The target is a DUF2808 domain-containing protein from Cyanobacteriota.

Target sequence: MKRLQQLSQALMAGILALGVGASAANSPSAQAVQLSGGRTSFGVPFQLGESRTTQASVRFRGATYYFTFDLPKTATQPLHRVTIQQQRGILVEFDSARTKAYLNREPKQTSKLGEVKVNPSTQEVDIVFDPPIQPGQTVTVGIGPFENPSLAGVYQFAVKAYPQGSQPQEQFLGYGPLRFFDAR

Starting binder: MSLIARAQELLERAKRAMPPEDLEEFLEAYDRMRNRVLASDDADKEEGMRRLYREMNRFYDEYERRRR

This is the structural model for those sequences.
């Protein structure tokens, strides 16, 4: 009993510091995007703001998970692509056809999407913006699970952004938490 | 049925069969193995996820056998 709690706490801290920290370490390296390697970057760091779900009950069907961030006016390139990857628990399956985006916190200001792909093994959602989103916009991306997780708790989603251009350098925006509750 | 859907079914069985502390250990083992798969080369991820499901299913079957 004490060993399981200690191991679980060490794993949570270790996962956040080591596995997820490796992603964060990559993000600081991506922030040094002025490298001479010719890779395209946003030129400035930015982070995920809000994450939310429209429905928080476990096993609920038809929820949408929203992730919002500001693309800085000082970014040197438009936003071309975003990826969203669940980082904890048994994976939720996403319906690529339910993917949407809108700008400036205005759901009627839709952003047109190009290709949307969901990796069947990892459920990473890969979203292309066509046209790319210009600097200075507030971006909200919505992804649609077929069904909410079966287990209550906090789920973490890693969000990465990719600039328009050749050899784009990813920018890790952080983790978006979503909390799910047992249904009543 | 997809591997993701099969893993969800396994979770539902585990929730019914395991007390909370054992369920937590089961889920932490799943997370550790999945993190190992996610850290692997892209070409290995599909097979890695298949192996993960098989190993977690084996763990569950052994847990059920010992509990009975």
């Amino acid at each position: 009993m004490k060993r399981l709690q200690q191991l679980s706490q060490a794993l949570m801290a270790g996962i956040l510091a080591l596995g997820v920290g490796a992603s964060a370490a990559n993000s600081p390296s991506a922030q040094a995007v002025q490298l001479s390697g010719g890779r395209t970057s946003f030129g400035v760091p930015f982070q995920l703001g809000e994450s939310r779900t429209t429905q928080a009950s476990v096993r609920f069907r038809g929820a949408t998970y929203y992730f919002t961030f500001d693309l800085p006016k000082t970014a040197t390139q438009p936003l071309h692509r975003v990826t969203i990857q669940q980082q904890r628990g048994i994976l939720v399956e996403f319906d690529s056809a339910r993917t949407k985006a809108y700008l400036n916190r205005e759901p009627k200001q839709t952003s047109k999407l190009g290709e949307v792909k969901v990796n069947p093994s990892t459920q990473e959602v890969d979203i292309v913006f066509d046209p790319p989103i210009q600097p200075g916009q507030t971006v909200t991306v919505g992804i649609g699970p077929f069904e909410n997780p079966s287990l209550a708790g906090v789920y973490q989603f890693a969000v990465k952004a990719y600039p328009q251009g050749s050899q784009p350098q990813e920018q890790f925006l952080g983790y978006g938490p979503l909390r799910f509750f047992d249904a009543r | 049925m997809s591997l993701i859907a099969r893993a969800q079914e396994l979770l539902e069985r585990a929730k019914r069969a395991m007390p909370p502390e054992d369920l937590e250990e089961f889920l932490e083992a799943y997370d550790r193995m999945r993190n190992r798969v996610l850290a692997s080369d892209d070409a290995d991820k599909e097979e890695g996820m298949r192996r993960l499901y098989r190993e977690m299913n084996r763990f569950y079957d052994e847990y059920e056998r010992r509990r009975r």

Every structure and effect described here comes from computer prediction, and none has been measured.

## Variant 1

The starting binder is the first template, the design to beat. Its E21 has no steady target contact, while its Y30 lies against the target's G89 and I90. What does E21→W/Y30→M do?

The variant is a poorer predicted binder, and the template stays. It cannot be placed reliably on the target, so its contacts are unknown. Methionine may be a poor stand-in for a flat ring lying over glycine, though the tryptophan could also be responsible.

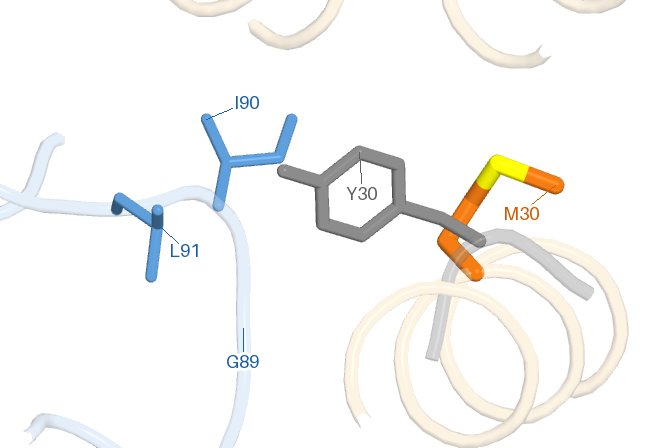
Y30→M on the template's pose near target G89, I90 and L91, with the old side chain gray, the new one orange and target residues blue. In every panel, a dashed line is a polar contact in that particular model; some don't hold up in repeat predictions, and the text doesn't count them.

## Variant 2

How does Y30→G/R32→M fare, replacing the same tyrosine and a binder arginine that has no steady target contact?

It is predicted to bind worse and is set aside. No dependable pose emerges. Glycine removes the ring that covers target G89 and I90 and tends to weaken helices, either of which could contribute.

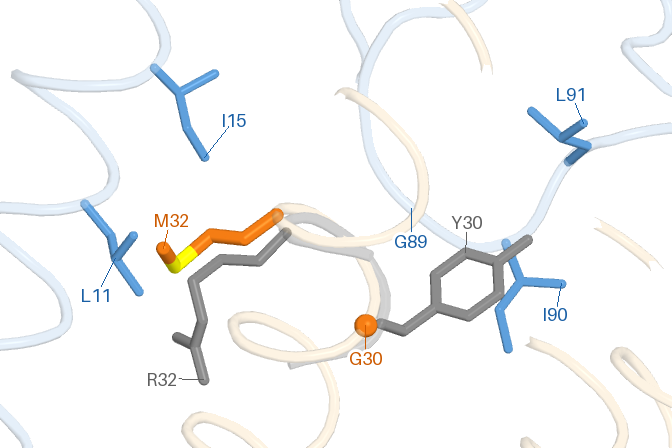
Y30→G/R32→M on the template's pose, with target L11, I15, G89, I90 and L91.

## Variant 3

Binder L27 rests on target L151, which binder L23 only grazes. What follows from L23→F/L27→F?

The pair is predicted to be deleterious and is dropped. The binding arrangement becomes uncertain. Both positions stay hydrophobic, so the trouble may be fitting two rigid rings beside L151.

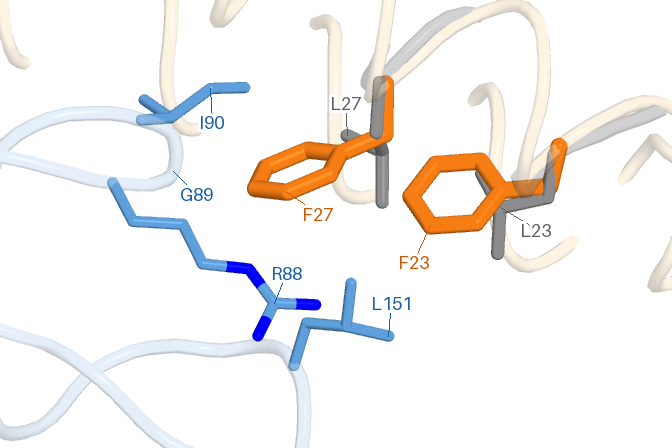
L23→F/L27→F on the template's pose, with target R88, G89, I90 and L151.

## Variant 4

Binder L11 touches target I90 and L151, and binder M49 touches target S121. What is the effect of L11→Y/M49→S?

The result is a poorer predicted binder with no trustworthy pose, so the template stands. Tyrosine brings bulk and a hydroxyl to a nonpolar patch, while serine may be too short to reach S121.

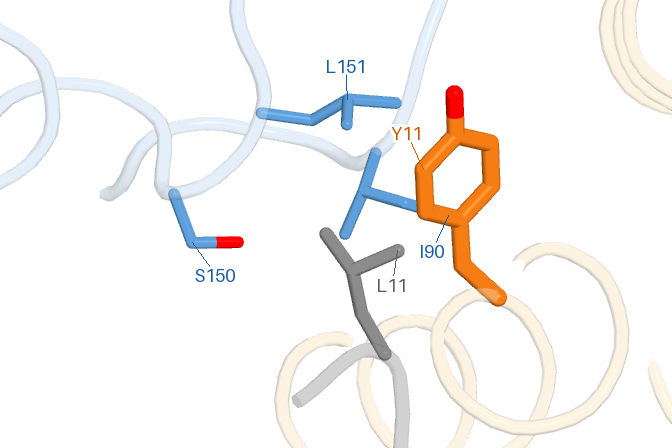
L11→Y beside target I90, S150 and L151.

## Variant 5

Binder A7 brushes target I90. Binder D31 lies against target R88 and hydrogen-bonds to the backbone of G89. How does A7→L/D31→Q compare?

This variant is predicted to bind worse and is not kept. Its placement is unresolved. Glutamine gives up a negative charge beside the target's arginine, and leucine may crowd I90, but their effects cannot be separated.

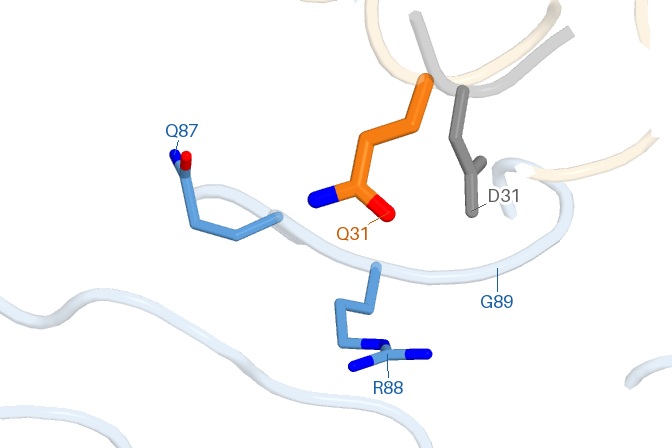
D31→Q beside target Q87, R88 and G89.

## Variant 6

Binder L23 makes only glancing contact with target L151, and binder E28 has no steady partner on the target. Does L23→S/E28→L matter?

It is predicted to be deleterious, leaving the template in place. The pose is unreliable, and such sparse starting contacts do not explain why.

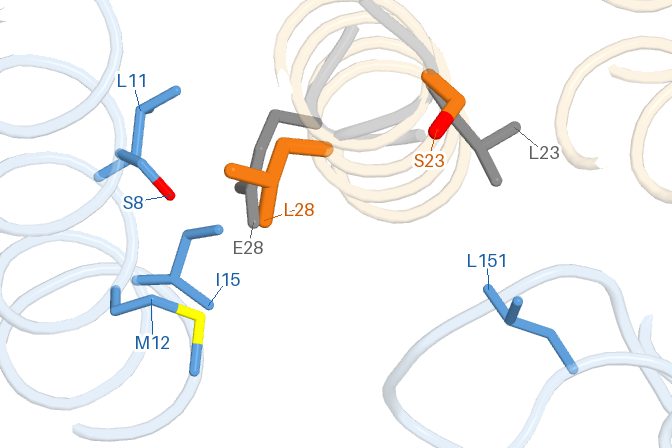
L23→S/E28→L on the template's pose, with target S8, L11, M12, I15 and L151.

## Variant 7

What happens with D31→H/R32→E, which replaces the binder's contact with target R88 and G89 along with the unengaged arginine next to it?

A poorer predicted binder results, again without a credible pose, and it is discarded. Both replacements of D31 remove its charge, suggesting that a short acidic side chain suits this spot, although neither is tested alone.

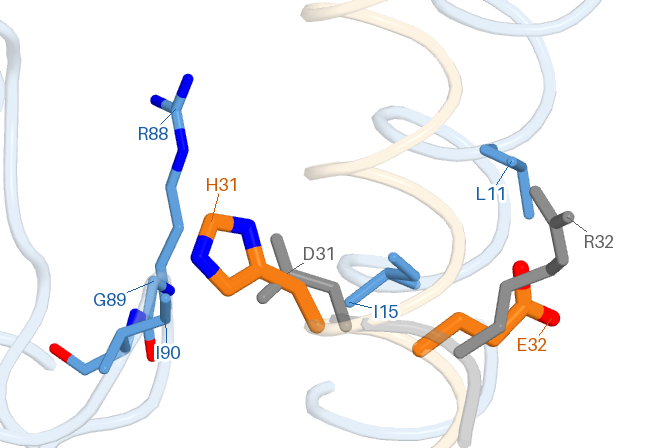
D31→H/R32→E on the template's pose, with target L11, I15, R88, G89 and I90.

## Variant 8

Binder I4 sits against target L91, E93 and Q123, while binder R32 has no steady contact. What does I4→V/R32→E do?

The variant is predicted to bind far better and becomes the template. The pose shifts, with V4 keeping the isoleucine's partners. Binder L27 gains target I90, and binder Y30 loses target G89. Near the target's N-terminus, binder E32 and M33 now touch M12, and binder D22 touches L4.

The smaller valine may let the first helix settle more comfortably. R32→E also appears in variant 7, but with a different partner, so neither substitution can take sole credit.

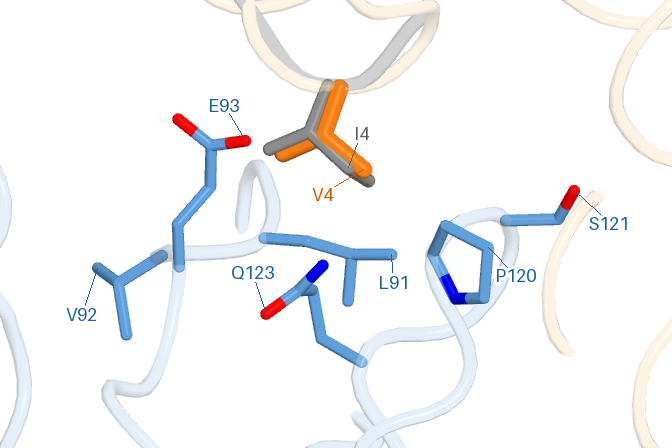
I4→V, with the old binder laid onto the new pose, near target L91, E93 and Q123.

## Variant 9

In this template, binder M33 touches target M12 and I15, and binder D41 skims target A25. How does M33→R/D41→P fare?

The pair is predicted to be beneficial and is carried forward. Neither new residue contacts the target steadily. Binder D22, E32 and R36 also lose their contacts with target L4, M12 and L16, while binder L38 gains target Q87.

The contacts with the target's N-terminal stretch thus seem dispensable. Proline may stiffen the binder's loop, but the cause of the gain is unclear.

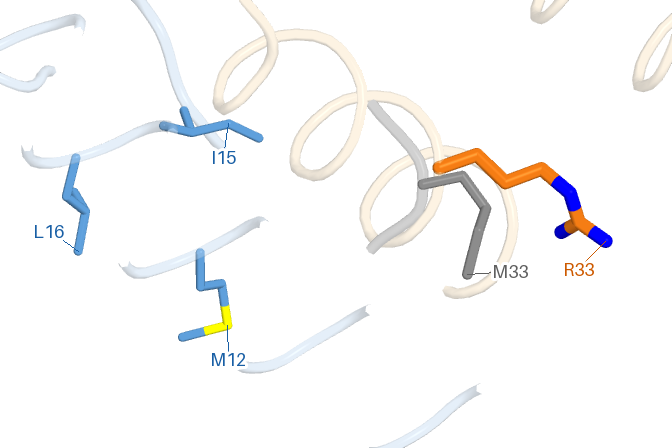
M33→R near target M12, I15 and L16.

## Variant 10

Binder K15 hydrogen-bonds to the backbone of target S150, and binder L38 nestles against target Q85, Q87 and T122. What comes of K15→V/L38→A?

This is a far poorer predicted binder, with no reliable placement, and the template is retained. Valine's side chain cannot donate a hydrogen bond, and alanine probably leaves a gap where leucine reached the target.

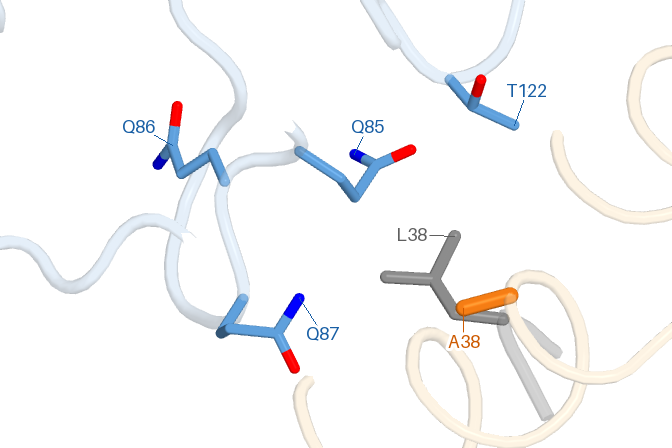
L38→A beside target Q85, Q86, Q87 and T122.

## Variant 11

Binder V4 contacts target L91, E93 and Q123, and binder L38 contacts Q85, Q87 and T122. How does V4→M/L38→Y compare?

It is predicted to bind much worse and is dropped. No convincing pose is found. Both side chains grow, perhaps beyond the space available. Together with the previous variant, this hints that position 38 favors leucine's intermediate size.

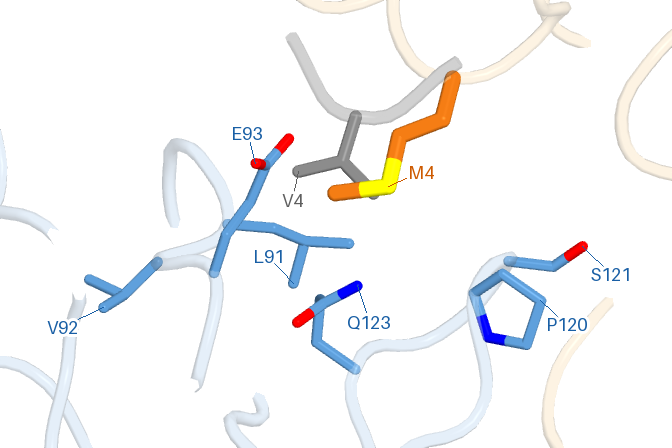
V4→M near target L91, E93, P120 and Q123.

## Variant 12

Binder S2 hydrogen-bonds to target E93, and binder Y30 lies on target I90. What is the effect of S2→Q/Y30→W?

The substitutions are predicted to be strongly deleterious and are not adopted. The pose is uncertain. Glutamine may be too long to reproduce serine's bond. Methionine, glycine and tryptophan at position 30 all accompany losses, suggesting that tyrosine's particular shape matters, though each comes with a second change.

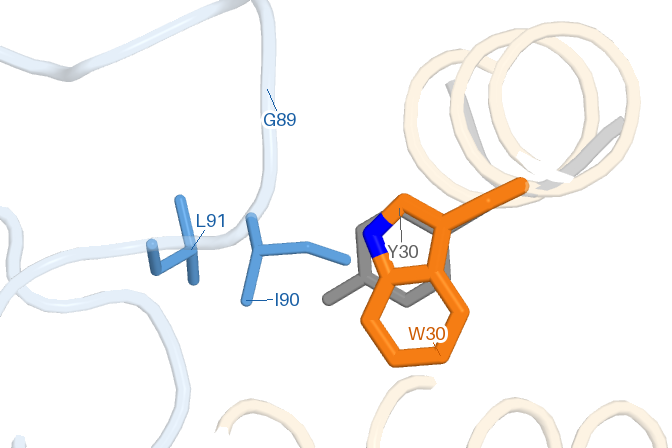
Y30→W on the template's pose, with target G89, I90 and L91.

## Variant 13

Binder R34 touches target Q87 and R88 and hydrogen-bonds to the backbones of Q87 and G89. Binder N35 just reaches Q87. What does R34→L/N35→L do?

The variant is a better predicted binder and takes over as the template. L34 gives up the hydrogen bonds and rests against target R88 and L91, while L35 still only grazes Q87. Binder Y30 regains target G89, and binder L27 loses I90.

Nonpolar contact, and the removal of a positive charge beside R88, may outweigh the lost bonds. Leucine also favors helices more than asparagine does, so position 35 may contribute.

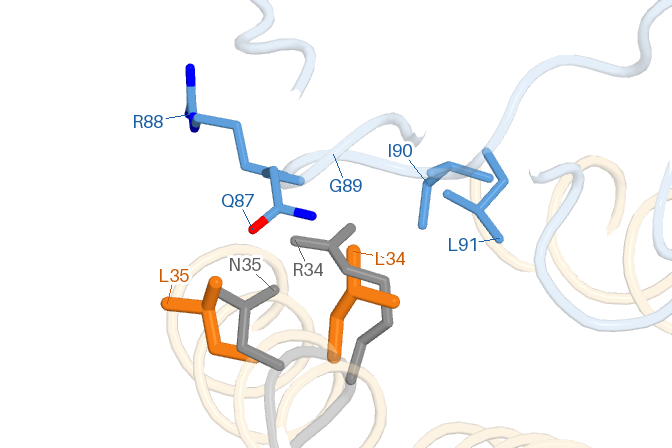
R34→L/N35→L beside target Q87, R88, G89, I90 and L91.

## Variant 14

Binder V4 meets target L91, E93 and Q123, and binder L11 meets target I90. How does V4→F/L11→Q fare?

Predicted binding is far worse, so the template holds. The variant has no well-defined pose. Phenylalanine may overfill the site at position 4, as methionine may in variant 11, while glutamine puts a polar group against nonpolar I90.

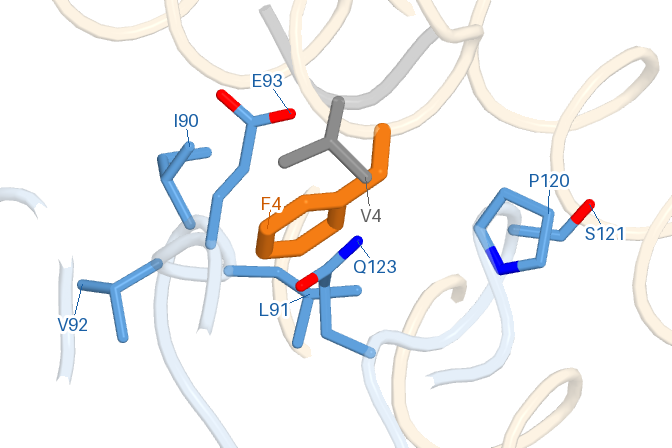
V4→F on the template's pose, near target I90, L91, E93 and Q123.

## Variant 15

Binder E12 forms a salt bridge with target R59 and a hydrogen bond with S150. Binder E46 touches target S121. What follows from E12→D/E46→G?

The pair is predicted to be deleterious and is set aside. D12 keeps the salt bridge but loses the hydrogen bond, and G46 scarcely reaches S121. Aspartate is probably too short to serve both partners, and glycine may also loosen the third helix.

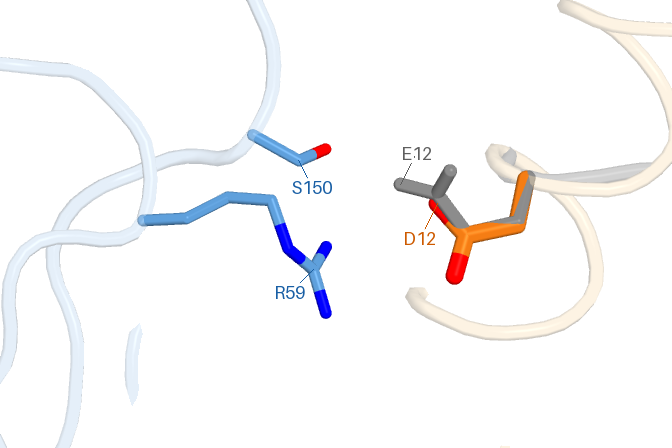
E12→D, with the old binder laid onto the new pose, beside target R59 and S150.

## Variant 16

Binder E12 links target R59 and S150, and binder L34 lies against target R88 and L91. What happens with E12→L/L34→Y?

The outcome is a much poorer predicted binder whose placement is unreliable, and it is not kept. Leucine at position 12 can make neither polar interaction, and tyrosine's rigid ring may fit badly at position 34.

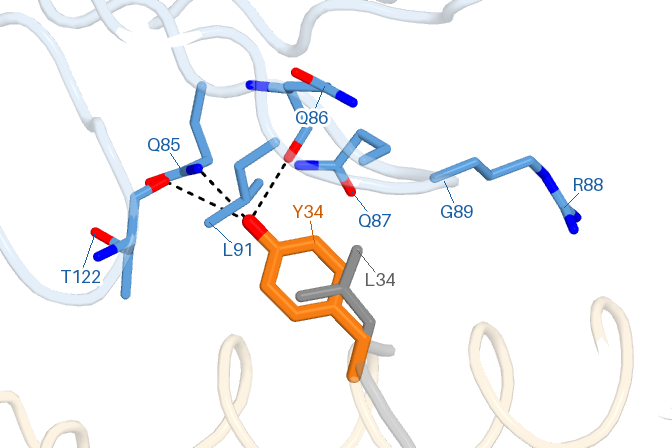
L34→Y near target Q87, R88, G89, L91 and T122.

## What the target wants

The best design is variant 13, which carries I4→V/R32→E/M33→R/R34→L/N35→L/D41→P. It is predicted to bind far better than the starting binder, with a confidently modelled interface.

Final binder: MSLVARAQELLERAKRAMPPEDLEEFLEAYDERLLRVLASPDADKEEGMRRLYREMNRFYDEYERRRR

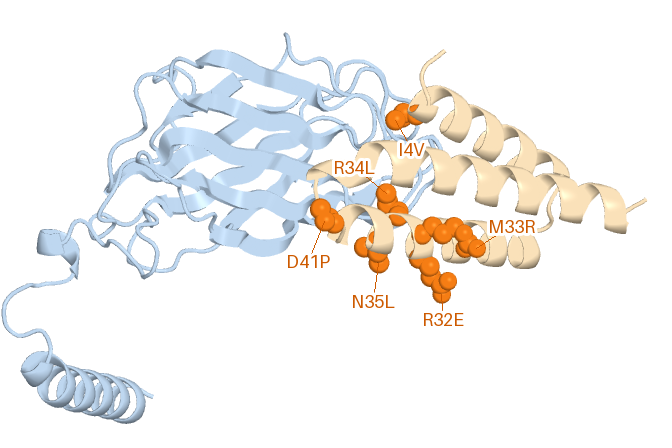
The final complex, with the target pale blue, the binder pale orange and side chains that differ from the start shown as orange spheres.

Because the substitutions come in pairs, preferences at single positions are inferences. The predictions favor a closely fitted, largely nonpolar face against the target loop from Q87 to E93. On the binder, that means a small branched valine at position 4, leucines at 11 and 34, and tyrosine at 30 over target G89 and I90. Binder L27 and L38 extend this face to target L151 and to Q85, Q87 and T122, while binder K45, E46 and M49 cover target S121 and T122.

The favored polar contacts need both the right chemistry and the right reach. Binder D31 forms a salt bridge with target R88 and bonds to the G89 backbone, and binder E12 spans target R59 and S150. Binder S2 bonds to target E93, Q8 to the L91 backbone, and K15 to the S150 backbone, despite lying near the like charge of R59.

The predictions disfavor bulkier side chains at binder positions 4, 11, 27, 30 and 38, a tyrosine at 34, stripping down 30 or 38, a polar residue at 11, and removing the acids at 12 and 31.